# Fitting a helical minibinder to a Brevibacterium DUF559 protein

The site on this DUF559 domain-containing protein from Brevibacterium poses a problem of mixed chemistry. Glutamates and small residues line a short helix, while the neighbouring loops present aromatic rings, arginine and exposed backbone. A binder has to cover the nonpolar surfaces without leaving polar groups stripped of water and short of partners.

The target sequence is: MKNTIYREEFSAAGISSKTIKSALDCCLIRLCRGVYSVIRECGVKDHSRIAAFIRDVDWISFHVGKTPADLKRDFRYQTQLRALRIQSYRWYRPEDVIVGKSAAVLHGIPLYKDASQAITVRHPRSNSHTKEIIRVRDEVPAEDQVRFGHLAATSAIKTALDLIRISGQHEAFAALEWVLRQATADHFPGFNPRSGYTEKFQSEARRIIKTAFYPAVARMRSGQVTAQRMVDAIGPFSESPAESKCRLNLIALNLTGFEQQIEVRDSRGFIARVDFLNEQARTILAVDGSEKYALVGPSLFRREGEQHNRLLSLGYKVIHLSFDDVLRLNDFRDKIFTQVPELKQMVGSPDE

The 94-residue starting binder is: MRAAELIEELERARGDPERFRELARELYEAYREEGERSASGMDPHERFEFELLLRLAWLVYLFAERGERRFPMRVLRRFIRSPSGRRIVRALRR

Computed backbone of the complex, before any changes:
Amino acid sequence: MKNTIYREEFSAAGISSKTIKSALDCCLIRLCRGVYSVIRECGVKDHSRIAAFIRDVDWISFHVGKTPADLKRDFRYQTQLRALRIQSYRWYRPEDVIVGKSAAVLHGIPLYKDASQAITVRHPRSNSHTKEIIRVRDEVPAEDQVRFGHLAATSAIKTALDLIRISGQHEAFAALEWVLRQATADHFPGFNPRSGYTEKFQSEARRIIKTAFYPAVARMRSGQVTAQRMVDAIGPFSESPAESKCRLNLIALNLTGFEQQIEVRDSRGFIARVDFLNEQARTILAVDGSEKYALVGPSLFRREGEQHNRLLSLGYKVIHLSFDDVLRLNDFRDKIFTQVPELKQMVGSPDE
Amino acid sequence: MRAAELIEELERARGDPERFRELARELYEAYREEGERSASGMDPHERFEFELLLRLAWLVYLFAERGERRFPMRVLRRFIRSPSGRRIVRALRR
């Protein structure tokens, strides 16, 4: 693994404990006991042999010009750092299965809450709780396991389902939609959302839900009703956690008529593919990624003056939503109904 | 097969800096290729031992580029002669 160094490698290279201690204040971080990573090329002469371990320029680039506080707020950096810890941890037991938020990190599932620093695993016969790892005795069905090289983890689907209990339904819904989208996109080589979505994309997503998601729900020992309800509601078109959260808010309000990733055109041609469109209310929801998350994918709807004016000329109302605007249901509801009161007419009957 | 021959050639090439450097690169590449073929068949302990072998082979190459051959080769030789190292070398002959 190219961004980790074991203590034995430093010993082999003749790098003393004194030099390591000095480098920890400068160009080196400790990932866990006996495991390090070089974070920059420094000019200190005594650290020159440590600089020889640099193998990844992109990893170094995360640290350029950033304070410790900047790095702590950088979710991309924190996700990579956690992945390095999980993959370099040397004391796994043969039957450990990585689970929970640790498995989510390995899958690249975006999380918008901080994860614990400890690695979470299940093992059929052992419990342990240390600063570095939490091992809980449990059996994980073989069907719910996958491999990351020599590491066993829960599948992406099982990992997202487990988030219902660990992180709550809102984060789990975003995770389930992300997993569905990635699995669907894998069947379309060269898939590019900027080129648009095909009807085959939606039909393939429905097939994946039936053949992979429903069986995973059926294998759950508890929480099946909640999980089934959520899996029935997921779709493949949310491009960020913020869009998934927006969609979950629309479901919670029983607010009907919104479609995702709709191309809008005028007499001059293509204008934009918008995140959410309610044609009956002539309303667009444009969901911007938050810089806080760094995990939000690119929005295909861009707030450019010409595109915005062309949408307005067609009679569309455009509501811009930040992640904070979708975070709480009441704030979301108040904003959209204040700006476009007509949306109140799109609320479906509770028992229809 | 090739990795076992390279170890022997490295021992003979200690007096030849350029030959030693080239053999060290070849040894690292041979072990890396075997790791890619064998990764799914190793338990975590075996994988750590093999990973450490790859990293030690890389160190031999890295310091060979700097003209250093004595210290990294001593550490690599000690590992290869261990029970774990012998098992890995034998597997590479298949």

Every structure and every effect on binding described here is predicted by computation, not measured.

At the start, the binder's third helix supplies most of the interface. Its Phe48 rests against target Tyr6 and Arg90, its Arg55 reaches target Thr4 and Glu9, and its Leu52 and Leu59 lie along target Glu8 and Glu9. The fourth helix covers the area around target Ala12. Each candidate is compared with the parent sequence, meaning the best design up to that point.

## F48D

Replacing Phe48 in helix 3 with aspartate ranks worse, so the phenylalanine stays. Its ring lies against target Tyr6 and Arg90, whereas the mutant cannot be placed reliably on the target. Aspartate might seem a natural partner for Arg90, but it is short and costly to pull out of water. Any attraction probably fails to repay the lost packing.

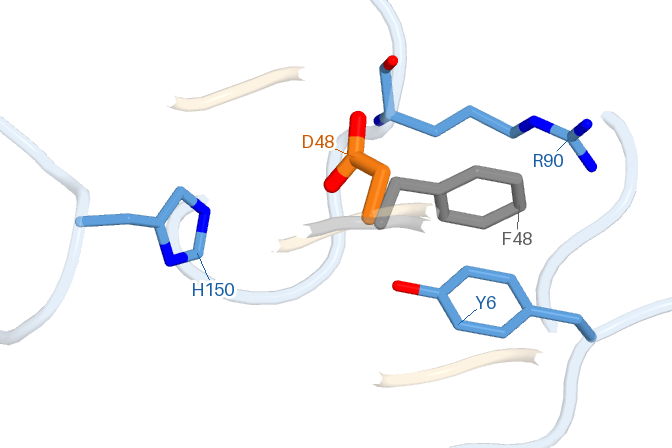
F48D laid onto the parent's pose near target Tyr6, Arg90 and His150, with the old side chain gray, the new one orange and target residues blue. Only one of the repeated predictions is pictured each time, with dashes for its possible hydrogen bonds; the description keeps to bonds found in a majority of the models.

## F63V and V75L

This candidate pairs F63V in helix 3 with V75L in helix 4 and ranks worse; neither is kept. In the parent sequence, Phe63 touches target Ala13 and Arg49, and Val75 sits on target Ala12. The mutant has no dependable pose. Both mutations preserve hydrophobic character, which suggests a problem of shape, although either could be responsible.

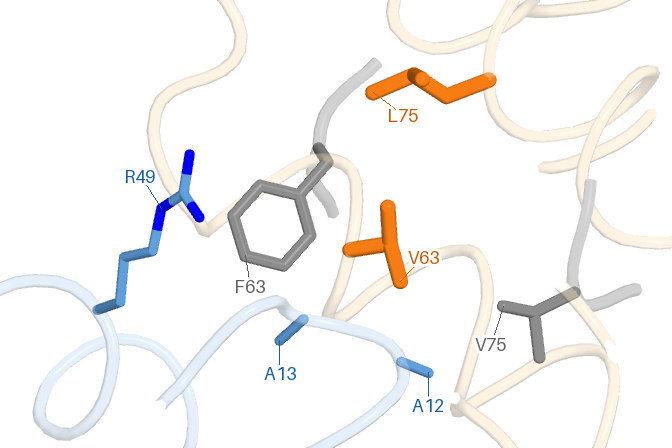
F63V and V75L laid onto the parent's pose beside target Ala12, Ala13 and Arg49.

## R47Y

With tyrosine in place of Arg47 in helix 3, the design ranks better, and R47Y joins the parent sequence. Both side chains lean on target His150, but a flat, neutral ring plausibly suits the imidazole better than a flexible cation does. Nearby, binder Pro44 gains contact with target Tyr92, and binder Glu51 with target Tyr6. A close approach between binder Arg55 and the target's own Arg55 also disappears, so the benefit may lie partly in how the whole helix settles.

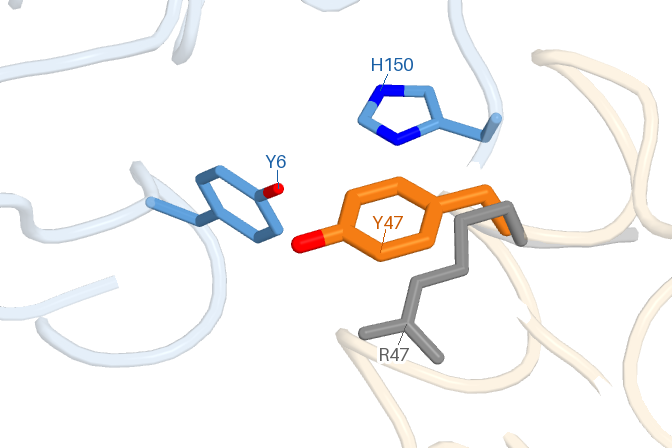
R47Y with target Tyr6 and His150.

## R55M

The helix 3 mutation R55M ranks far worse and is dropped. Binder Arg55 donates hydrogen bonds to the backbone of target Met1 and Thr4, bonds to the Thr4 side chain, lies against Tyr6 and forms a salt bridge with Glu9. Methionine has much of arginine's length but none of its charge or donors. The binder adopts a different pose, with Met55 against target Leu253 and Leu329, suggesting that the arginine's polar network helps fix where it sits.

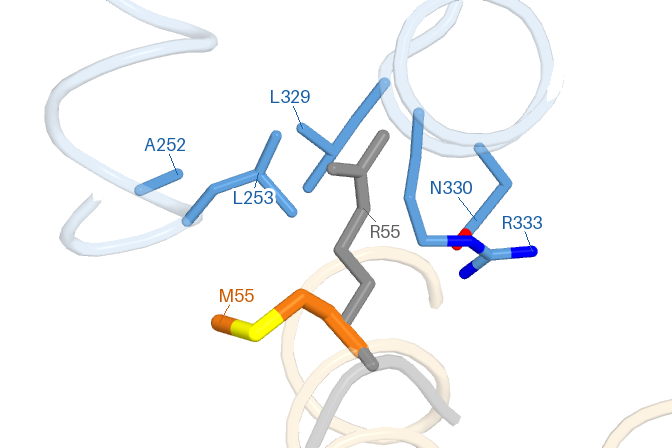
R55M with the old binder laid onto the new pose, near target Ala252, Leu253, Leu329, Asn330 and Arg333.

## F71N and F79Y

Two mutations in helix 4, F71N and F79Y, together rank far better, and both are carried forward. Binder Phe71 touches target Ala12 and Gly14, while Asn71 makes no persistent contact. Position 79 has no lasting target contact with either ring. The contacts therefore do not explain the gain. More polar side chains may suit these positions, or losing a bulky ring may let the helix settle, but the two effects cannot be separated.

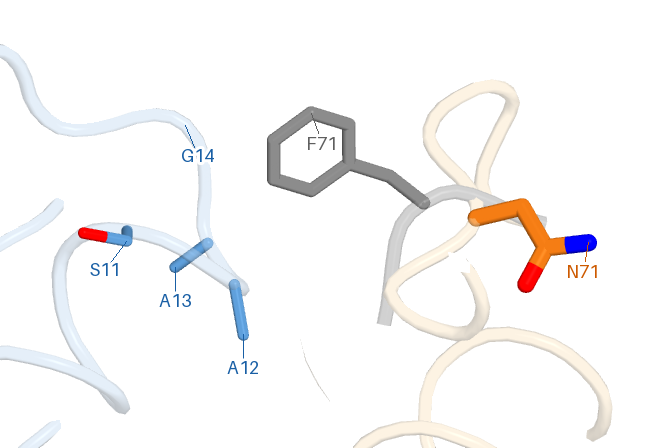
F71N beside target Ser11, Ala12, Ala13 and Gly14.

## E68S and V75K

Combining E68S, in the loop before helix 4, with V75K gives a candidate that ranks far worse, leaving the parent sequence unchanged. Binder Glu68 only grazes target Arg49 at this stage, while Val75 fits against target Ser11 and Ala12. No reliable complex emerges for the mutant. A long, charged lysine on that small patch is the likelier culprit, though the lost glutamate may contribute.

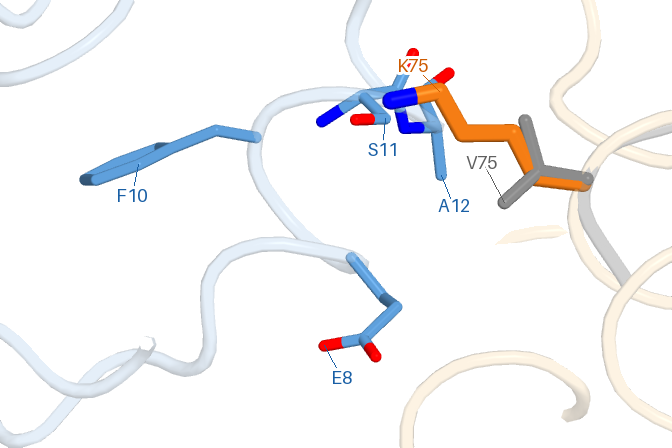
V75K laid onto the parent's pose near target Glu8, Phe10, Ser11 and Ala12.

## L52Y

Tyrosine at position 52, in the middle of helix 3, ranks far worse, and leucine is retained. Binder Leu52 nestles against target Tyr6 and Glu8. With Tyr52 the binder sits differently, and the new ring finds no steady partner on the target. The space probably accommodates a compact aliphatic group but not a longer, rigid phenol.

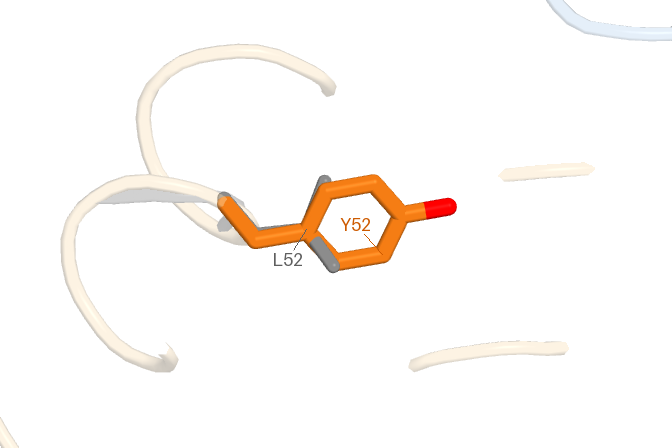
L52Y with the old binder laid onto the new pose, where no target residue is near enough to be drawn.

## L56V and L59F

The candidate carrying L56V and L59F, both in helix 3, ranks far worse and is set aside. Binder Leu56 lies along target Glu8 and Leu59 along target Glu9, presumably covering the methylene groups of those glutamates. The mutant's placement is uncertain. Valine shortens the reach and favors helices less, while phenylalanine adds rigid bulk, and either could spoil the fit.

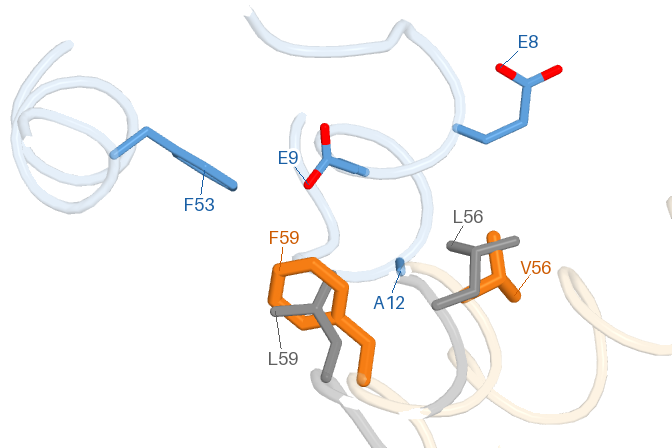
L56V and L59F with target Glu8, Glu9, Ala12 and Phe53.

## H45Y

Near the start of helix 3, H45Y ranks far worse, so histidine remains. Binder His45 only brushes target Arg90 and Tyr92. Tyr45 rests on target Trp91, and binder Glu51 gains a hydrogen bond to the backbone of target Met1. These changes look favorable and do not account for the result, a reminder that added contact need not improve predicted binding.

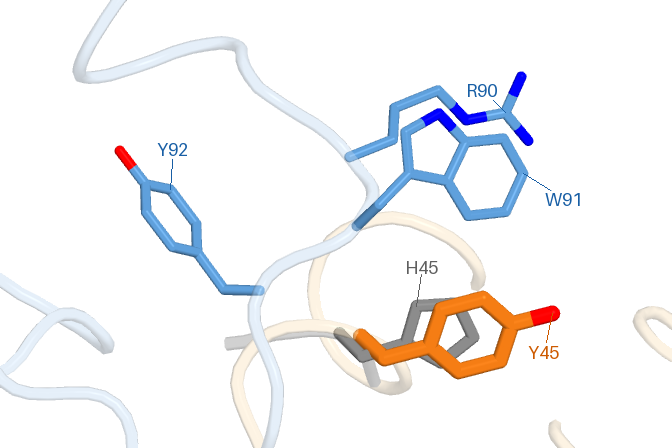
H45Y beside target Arg90, Trp91 and Tyr92.

## F48A and L59E

Together, the helix 3 mutations F48A and L59E rank far worse, and neither goes forward. In the parent sequence, Phe48 now lies against target Ser88 and Arg90, and Leu59 against target Glu9. The mutant yields no trustworthy pose. Alanine removes most of a packing surface, and glutamate would bring a negative charge up to Glu9. Both are plausible liabilities, but their shares are unknown.

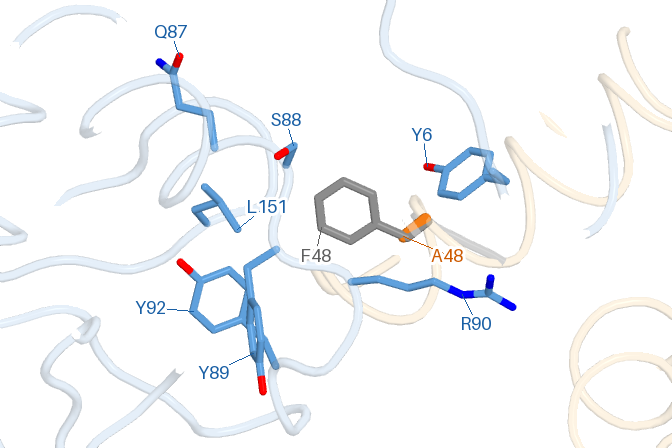
F48A laid onto the parent's pose, with target residues including Tyr6, Ser88, Arg90 and Tyr92.

## R55D

Reversing the charge at binder position 55 with R55D ranks far worse, and arginine is kept. Arg55 bonds to the backbone of target Thr4, lies on Tyr6 and pairs with Glu9, whereas the aspartate variant has no well-defined position. The target's own Arg55 is close by and might seem to welcome an acid. Yet aspartate, like methionine, cannot donate side-chain hydrogen bonds, and it would probably repel Glu9 as well.

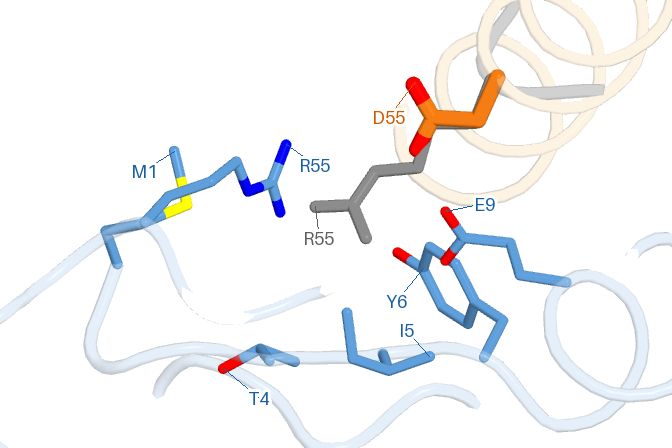
R55D laid onto the parent's pose near target Met1, Thr4, Ile5, Tyr6, Glu9 and Arg55.

## F48R and F63D

Exchanging two phenylalanines of helix 3, through F48R and F63D, ranks far better, and both mutations enter the parent sequence. Arg48 preserves the packing against target Ser88 and Arg90, and its backbone forms a hydrogen bond with target Tyr6. Asp63 gives up the contact that Phe63 makes with target Ala13. Elsewhere, binder His45 now bonds to the backbone of target Arg90 and touches Trp91, and binder Glu51 bonds to the backbone of target Met1.

Arginine's long chain and flat guanidinium may substitute for a ring in a way that aspartate and alanine cannot. Still, neither mutation appears alone, so the credit belongs to the pair.

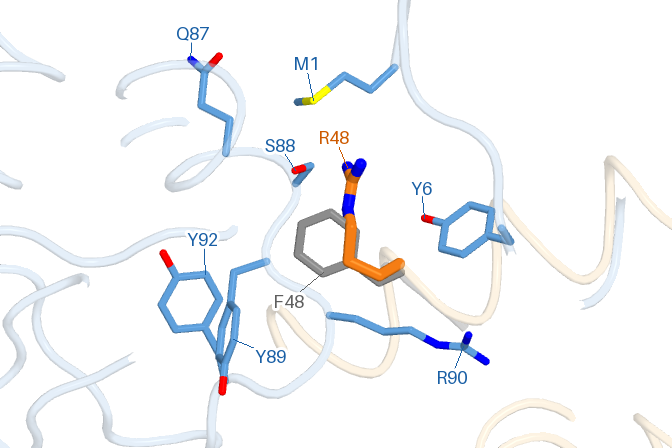
F48R with target residues including Met1, Tyr6, Ser88, Arg90 and Tyr92.

## A39E and P44Y

With A39E in helix 2 and P44Y at the start of helix 3, the candidate ranks far worse and is not retained. The backbone of binder Ala39 hydrogen-bonds to target His150, which Glu39 scarcely reaches. Tyr44 keeps the proline's contacts with target Tyr92 and Leu151, adding one with His150 and a hydrogen bond to the Gln87 backbone.

Farther along, however, binder Arg48 loses target Arg90, binder Glu51 loses its packing against target Met1, and binder Arg55 loses its bond to the target's Thr4 side chain. Binder Arg70 gains contact with target Ala13 but approaches target Arg49, and the two Arg55 residues draw close again. The local gains seem to come at the cost of seating the rest of the helix.

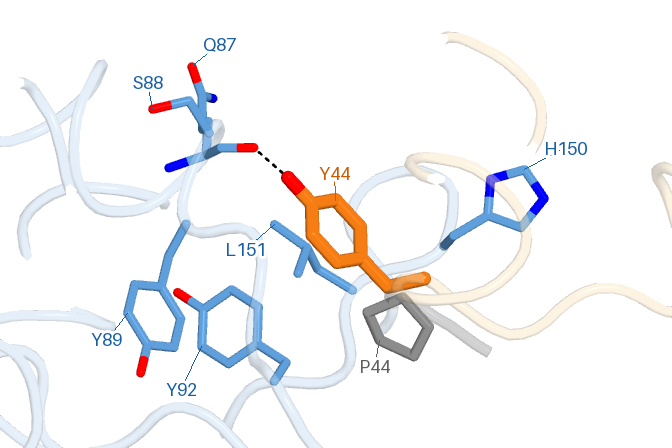
P44Y with target residues including Gln87, Tyr92, His150 and Leu151.

## R47Y, F48R, F63D, F71N and F79Y together

The best design overall carries these five mutations and ranks far better than the start, with a confidently predicted interface.

Its sequence is: MRAAELIEELERARGDPERFRELARELYEAYREEGERSASGMDPHEYREFELLLRLAWLVYLDAERGERRNPMRVLRRYIRSPSGRRIVRALRR

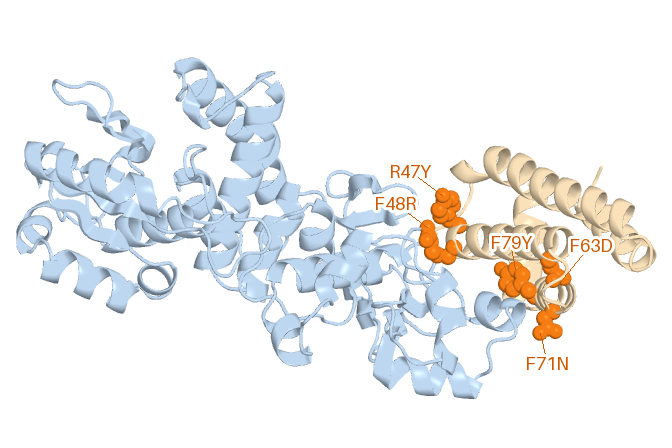
The whole final complex, with the target pale blue, the binder pale orange and side chains that differ from the start shown as orange spheres.

## What this target wants from a binder

The predictions favor an interface carried by helix 3, with arginine at binder position 55 joining the target's N-terminal backbone, Thr4 and Glu9. Binder Glu51 supports it through bonds to target Met1 and Tyr6. Leucines at 52, 56 and 59 cover target Tyr6, Glu8 and Glu9, although only Leu52 is tested alone.

Toward the target's loops, the models prefer tyrosine at binder position 47 against His150, histidine at 45, and a large side chain at 48 that reaches Ser88 and Arg90. Binder Glu49 adds a salt bridge to that arginine. Paired mutations suggest keeping the compact Ala39, Pro44 and Val75, while binder positions 63 and 71 can be polar and need no steady contact.

The predictions disfavor methionine or aspartate at 55, aspartate at 48, and tyrosine at 45 or 52. More generally, they argue against choosing a residue merely for a nearby opposite charge or an extra contact, particularly when it disturbs the packing and hydrogen bonds along helix 3.